Biochemist: The target is the DUF3572 domain-containing protein from Rhizobium, or possibly one domain of it: MKNRDIPASAEDTAVAVLGWLANEPDMLSRFLALSGIQPGQLRGAVQDPGFLAGMLDFLMQHEPTLMAFCEATETKPEVVVAAYHHYVRPGLDSGEF

The starting design is an 89-residue minibinder: SRRRLYREILLFLAAFDFFIVYFRLLRAEAAESGDGEDGAAGLEELEEELREIYEEFVEEMKELMRSNGASDEEIREVERRMEEKYRRA

Modelled complex:
Amino acid sequence: MKNRDIPASAEDTAVAVLGWLANEPDMLSRFLALSGIQPGQLRGAVQDPGFLAGMLDFLMQHEPTLMAFCEATETKPEVVVAAYHHYVRPGLDSGEF
Amino acid sequence: SRRRLYREILLFLAAFDFFIVYFRLLRAEAAESGDGEDGAAGLEELEEELREIYEEFVEEMKELMRSNGASDEEIREVERRMEEKYRRA
């Protein structure tokens, strides 16, 4: 995994989702419980495209959550889907979405 | 400020915000399950572990900011803000 292989639009989206979840404690606690990640793993997790893909998938699998994020941040759902796609295939990124 | 130019730093600080929320949730859960002395010992052990993780976050933030050209003053300001969030958690 390398952050350089991820387009800026996907990175911006991942940052936005992280920031949004940080202000949604009930939602974040659900994501963390489902992921099973421990507090000491969080620093490494944001470097792992698998973790970021899982976070984006968490939004995608629960439509009300996805819609709440998109409404709060004025983001289209397809932008979230595109970001997810980039994170599940690091190193094969075309540099464009 | 160079914050908008350093996406890697932004992702790192977002992870720290996740840690702060996780810290609060774990501490609240430990406090709810603890009655008396055993609960207090468990909470103390949890806080010690979380303090160590916090210190690792701070050291990595300093390294990341230096490698991105941040001044010592910029680093101290971010460190101060991280400490404030941790203390309030």

Where do they meet?

Structural biologist: Binder helix 1 lies along a largely hydrophobic, helical face that includes target V15, L18, L28, L32 and V46. Helix 2 sits by target P39 and offers acidic side chains to target R43. All structures and changes in binding here are computed, not measured.

Biochemist: The first round is E32->R, in binder helix 1, where the glutamate has no lasting target contact. What happens?

Structural biologist: Predicted binding is unchanged, and the starting sequence remains the working design. Arginine finds no partner either, which probably explains why the charge matters little.

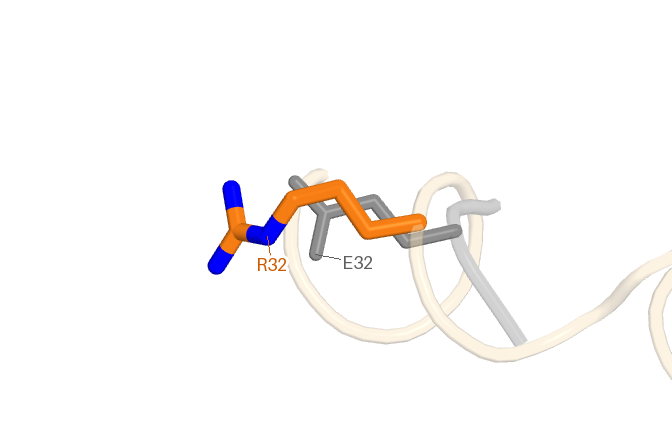
E32->R has no target residue close enough to draw; close-ups show old side chains in gray, new ones in orange and target residues in blue. Only one of the repeated predictions is pictured each time, with dashes for its possible hydrogen bonds; the text counts only contacts that most of the models share.

Biochemist: What about A15->F, in helix 1? The alanine touches target V46.

Structural biologist: That swap is predicted to strengthen binding and enters the working design. Phenylalanine keeps target V46 and adds L18, A45, F51 and L52. The ring seems to fill a hydrophobic pocket that a methyl group leaves mostly empty.

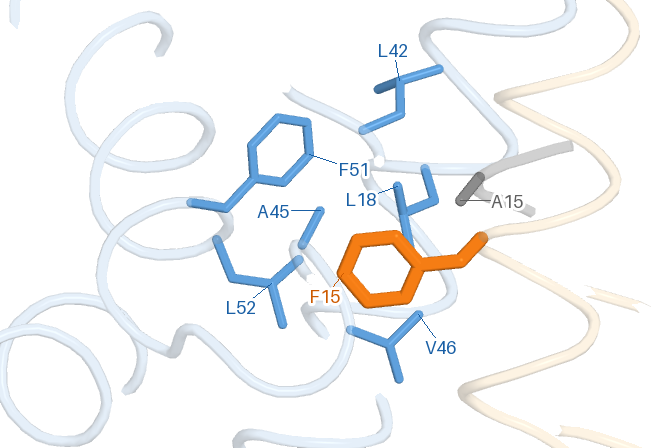
A15->F is shown with target L18, L42, A45, V46, F51 and L52.

Biochemist: Next is Y22->R, in helix 1. The tyrosine rests against target L32 and L42 and hydrogen-bonds to the backbone of target I37.

Structural biologist: It is predicted to be severely damaging, so tyrosine stays. The binder no longer has a reliable placement, leaving no new contacts to read. Burying a charge among leucines may be the cost.

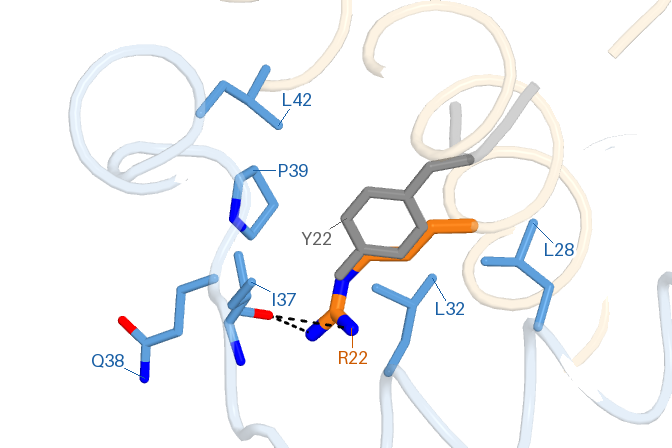
Y22->R is shown with target L28, L32, I37, Q38, P39 and L42.

Biochemist: And E52->L, in helix 2? In the working design, the glutamate forms a salt bridge with target R43.

Structural biologist: Predicted binding is reduced, and the swap is dropped. Leucine makes no persistent target contact, so it apparently gives up a charge pair and gains no packing of its own.

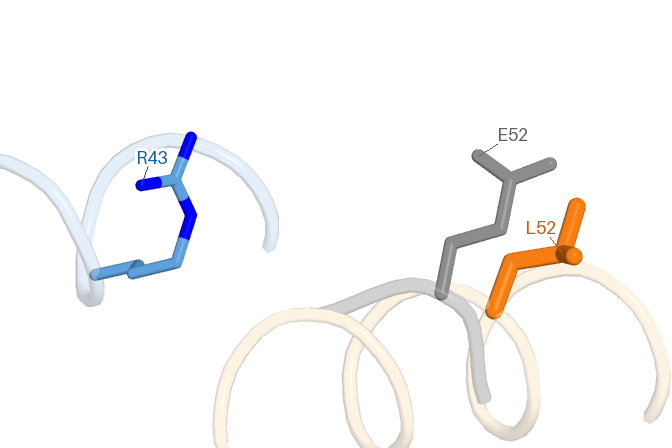
E52->L is shown with target R43.

Biochemist: How does R4->N + L50->S fare? These lie in helices 1 and 2, and neither old residue consistently touches the target at this stage.

Structural biologist: The calculation disfavors the pair, which is set aside. Neither new residue engages the target, so direct contacts don't explain it. Asparagine and serine suit helices less well, but neither can be singled out.

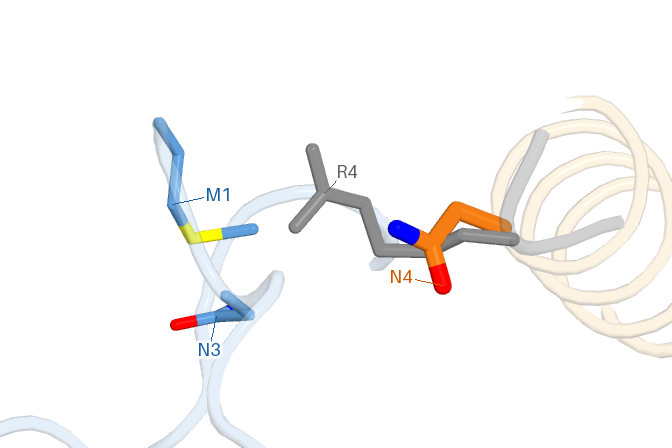
R4->N is shown with target M1 and N3.

Biochemist: Then comes V21->A, in helix 1, where the valine touches target A22.

Structural biologist: Predicted binding is improved, and alanine is carried forward. It still touches target A22, while binder F18 gains target L32 and L42, and binder Y22 packs against target I37. The smaller, helix-friendly residue may let its neighbors settle better, even though binder E52 loses its salt bridge.

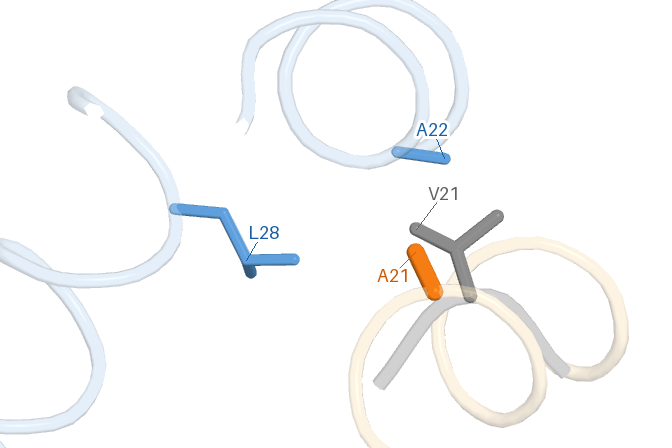
V21->A is shown with target A22 and L28.

Biochemist: What does Y22->V do? The tyrosine now contacts target L32, I37, Q38, P39 and L42, with its hydrogen bond to the I37 backbone.

Structural biologist: It is predicted to be tolerated, though without a gain, so Y22 remains. Valine meets target L28, L32 and L42 and loses the hydrogen bond. That bond looks dispensable, which points toward arginine's charge as the earlier problem.

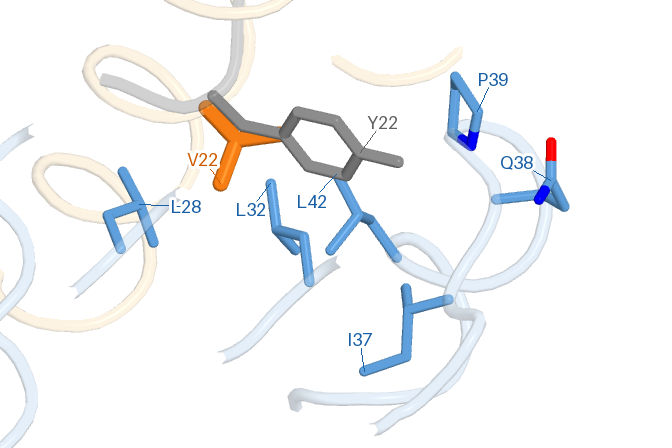
Y22->V is shown with target L28, L32, I37, Q38, P39 and L42.

Biochemist: Consider F15->R. The ring sits among target L18, A45, V46, F51 and L52.

Structural biologist: This is predicted to weaken binding, and we keep phenylalanine. Arginine retains only target V46. Its charged tip is presumably a poor match for the nonpolar pocket.

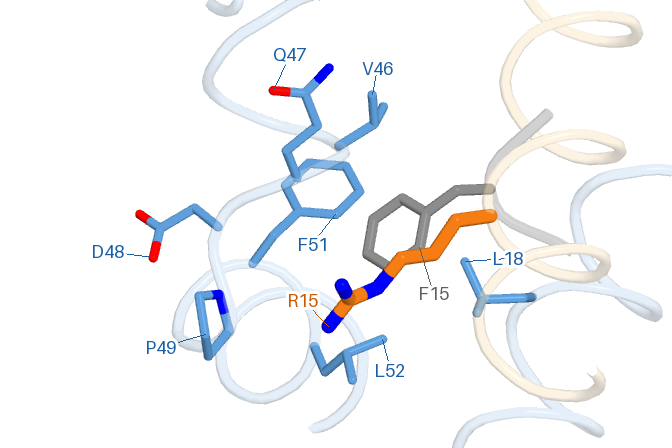
F15->R is shown with target L18, V46, Q47, D48, P49, F51 and L52.

Biochemist: What of Y22->M + L25->Y, both in helix 1? The tyrosine spans target L32, L42 and the I37 to P39 loop region, and the leucine touches target L28 and S29.

Structural biologist: Predicted binding is unchanged, as is the working design. Methionine lies against target L32, I37 and L42, and the new tyrosine against target S29 and L32. Together they seem to supply comparable nonpolar cover.

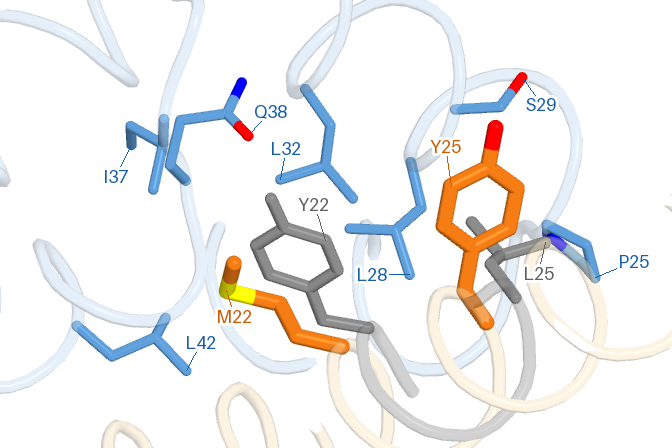
Y22->M + L25->Y is shown with target P25, L28, S29, L32, I37, Q38 and L42.

Biochemist: And F15->Q, replacing the ring that contacts target L18, A45, V46, F51 and L52?

Structural biologist: The calculation disfavors it, so F15 stays. Glutamine touches target V46 and Q47 and hydrogen-bonds to the V46 backbone. That polar contact apparently cannot make up for vacating the pocket.

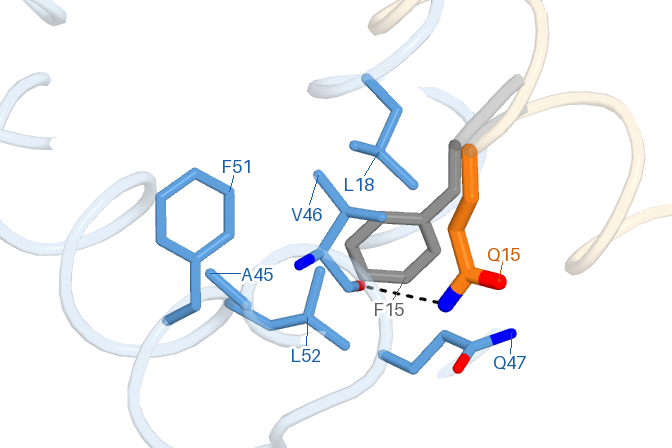
F15->Q is shown with target L18, A45, V46, Q47, F51 and L52.

Biochemist: The next round is F12->R + R80->E. F12, in helix 1, touches target V46, while R80, in helix 3, has no regular target contact.

Structural biologist: The pair is predicted to be advantageous, and both join the working design. R12 still lies against target V46, and E80 stays clear of the interface. Binder E52 regains its salt bridge with target R43, and binder E49 its hydrogen bond to the target G40 backbone. Arginine may suit a pocket rim, packing with its stem while its charge stays in water, but the credit can't be divided.

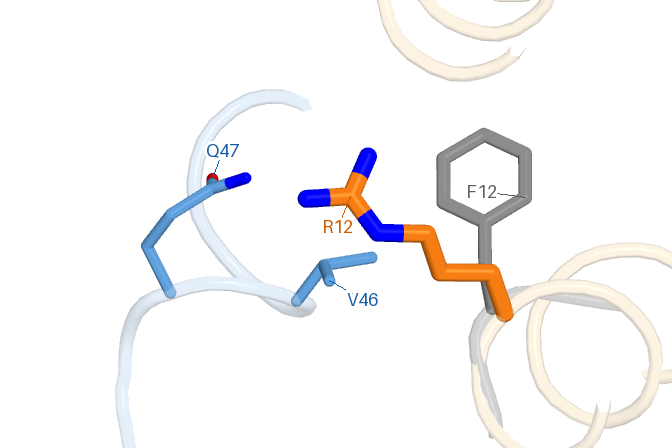
F12->R is shown with target V46 and Q47.

Biochemist: How about F18->V + A40->E? F18, in helix 1, contacts target L18, L21, L28, F31, F51 and M55. A40, in helix 2, has no stable contact.

Structural biologist: They are predicted to be tolerated, with no advantage, and are not adopted. Valine touches target L18 and L42, and glutamate finds no partner. Binder F19, L50 and I53 gain contacts around target P39 and G40, perhaps offsetting the lost ring.

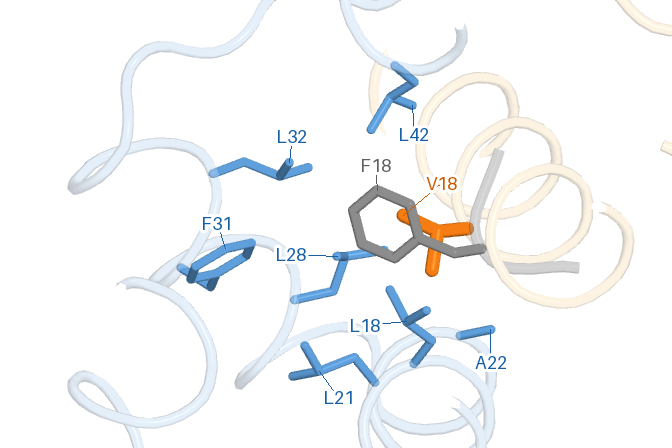
F18->V is shown with target L18, L21, A22, L28, F31, L32 and L42.

Biochemist: Now take F15->A + I53->Y. F15 occupies the pocket by target F51 and L52, and I53, in helix 2, rests on target P39 and R43.

Structural biologist: Predicted binding is reduced, and both are discarded. Alanine reaches only target V46, and tyrosine only target R43. Emptying the pocket is a likely cause, since this reverses an earlier gain, though tyrosine may contribute.

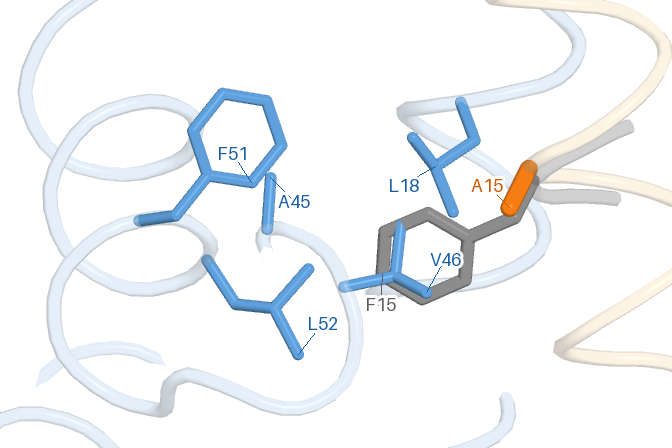
F15->A is shown with target L18, A45, V46, F51 and L52.

Biochemist: What about E56->G, in helix 2, where the glutamate forms a salt bridge with target R43?

Structural biologist: The calculation is indifferent, so E56 is retained. Glycine only grazes target R43. Binder E52 still pairs with that arginine, which may make this bridge redundant.

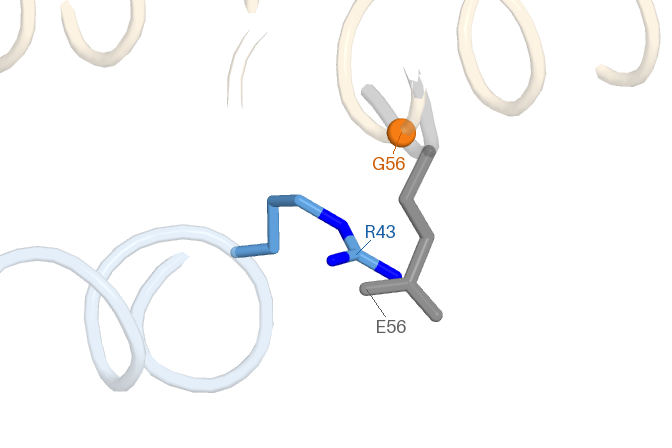
E56->G is shown with target R43.

Biochemist: And F18->V alone, removing the ring from target L18, L21, L28, F31, F51 and M55?

Structural biologist: Predicted binding is unchanged, and F18 stays. Valine again meets target L18 and L42, with the same shifts around target P39. So the earlier result did not depend on binder E40, and a smaller hydrophobe seems sufficient here.

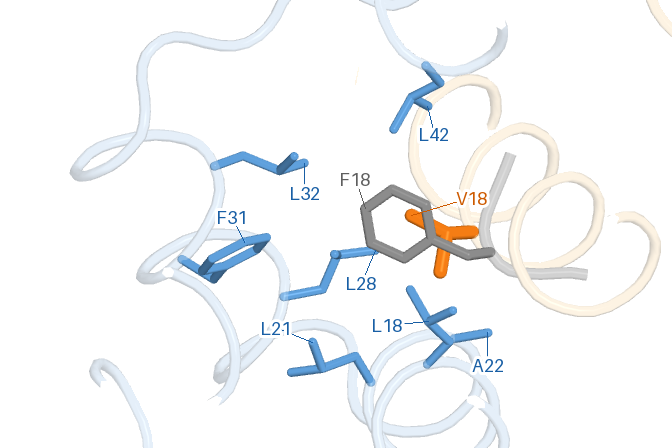
F18->V is shown with target L18, L21, A22, L28, F31, L32 and L42.

Biochemist: Suppose we combine them as F18->V + E56->G, changing both that ring's hydrophobic contacts and the salt bridge to target R43.

Structural biologist: The combination is predicted to be tolerated, leaving the working design as it is. Valine touches target L18 and L42, and glycine hardly reaches target R43. Neither swap seems to rely on the other's original residue for cover.

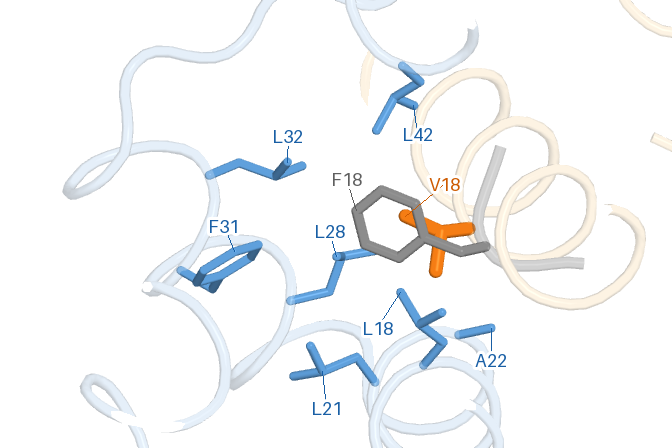
F18->V is shown with target L18, L21, A22, L28, F31, L32 and L42.

Biochemist: What happens with F15->V + Y22->G? F15 contacts target L18, A45, V46, F51 and L52. Y22 touches target L32, P39 and L42 and bonds to the I37 backbone.

Structural biologist: Predicted binding is about the same, and the pair is not taken up. Valine only brushes target L18 and L52, and glycine target L28 and L32. However, binder F19 now meets target A45, V46 and F51. Its ring may take over the pocket, so the need could be for a ring there rather than for F15 itself.

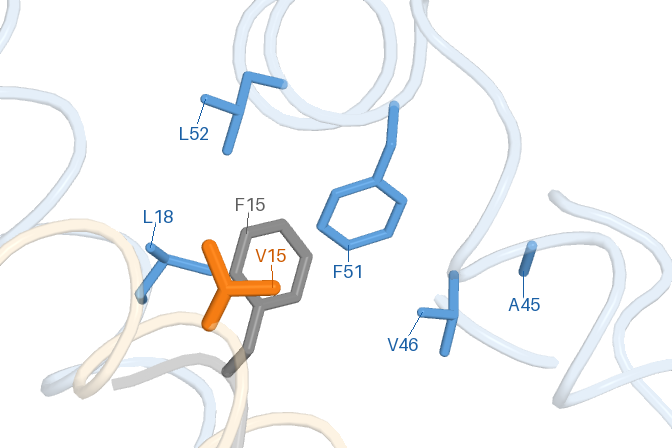
F15->V is shown with target L18, A45, V46, F51 and L52.

Biochemist: And D17->L, in helix 1, where the aspartate scarcely touches target A22?

Structural biologist: It is predicted to weaken binding, so aspartate stays. Leucine makes the same marginal contact, and the contacts offer no explanation.

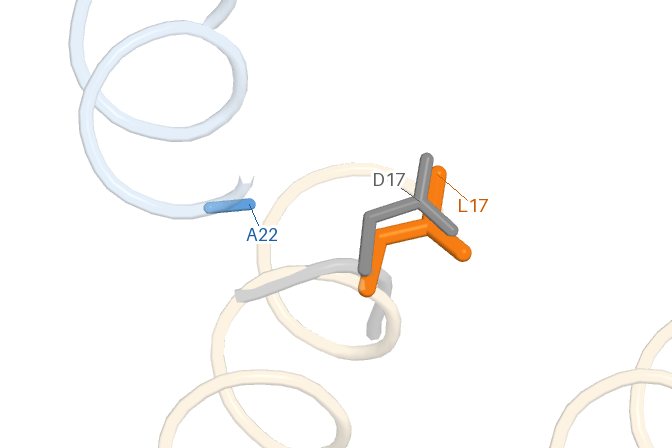
D17->L is shown with target A22.

Biochemist: Which design comes out best overall?

Structural biologist: The one carrying F12->R + A15->F + V21->A + R80->E. Its predicted binding is greatly improved over the start, and its interface is modelled with confidence: SRRRLYREILLRLAFFDFFIAYFRLLRAEAAESGDGEDGAAGLEELEEELREIYEEFVEEMKELMRSNGASDEEIREVEERMEEKYRRA

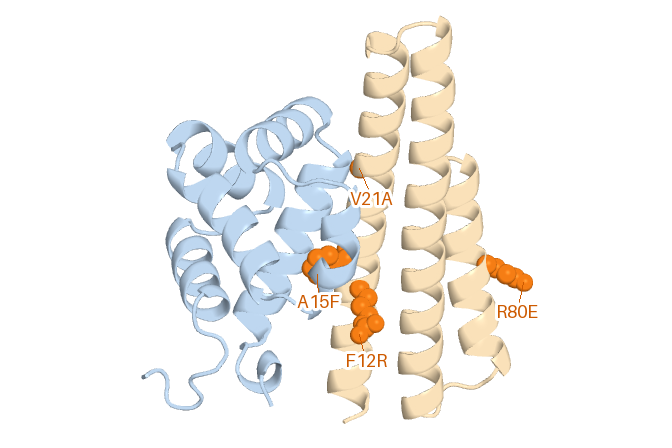
The final complex has the target in pale blue, the binder in pale orange and the side chains that differ from the start as orange spheres.

Biochemist: So what does this target want from a binder?

Structural biologist: The predictions favor an aromatic ring in the pocket formed by target L18, A45, V46, F51 and L52, best supplied by binder F15. Arginine and glutamine are disfavored there, as is leaving it empty. Binder positions 18 and 22 cover the neighboring hydrophobic surface but allow smaller side chains: valine at 18, and valine or, in paired swaps, methionine or glycine at 22. Avoid arginine at 22. Alanine is favored over valine at 21, facing target A22.

Around the edge, the predictions favor keeping binder E52 near target R43, while E56 is dispensable. Binder R4 and R7 pair with target E11, and R7 also with target D12, though neither is tested alone. Binder R12 and E80 are favored as a pair, and leucine at binder positions 17 or 52 is best avoided.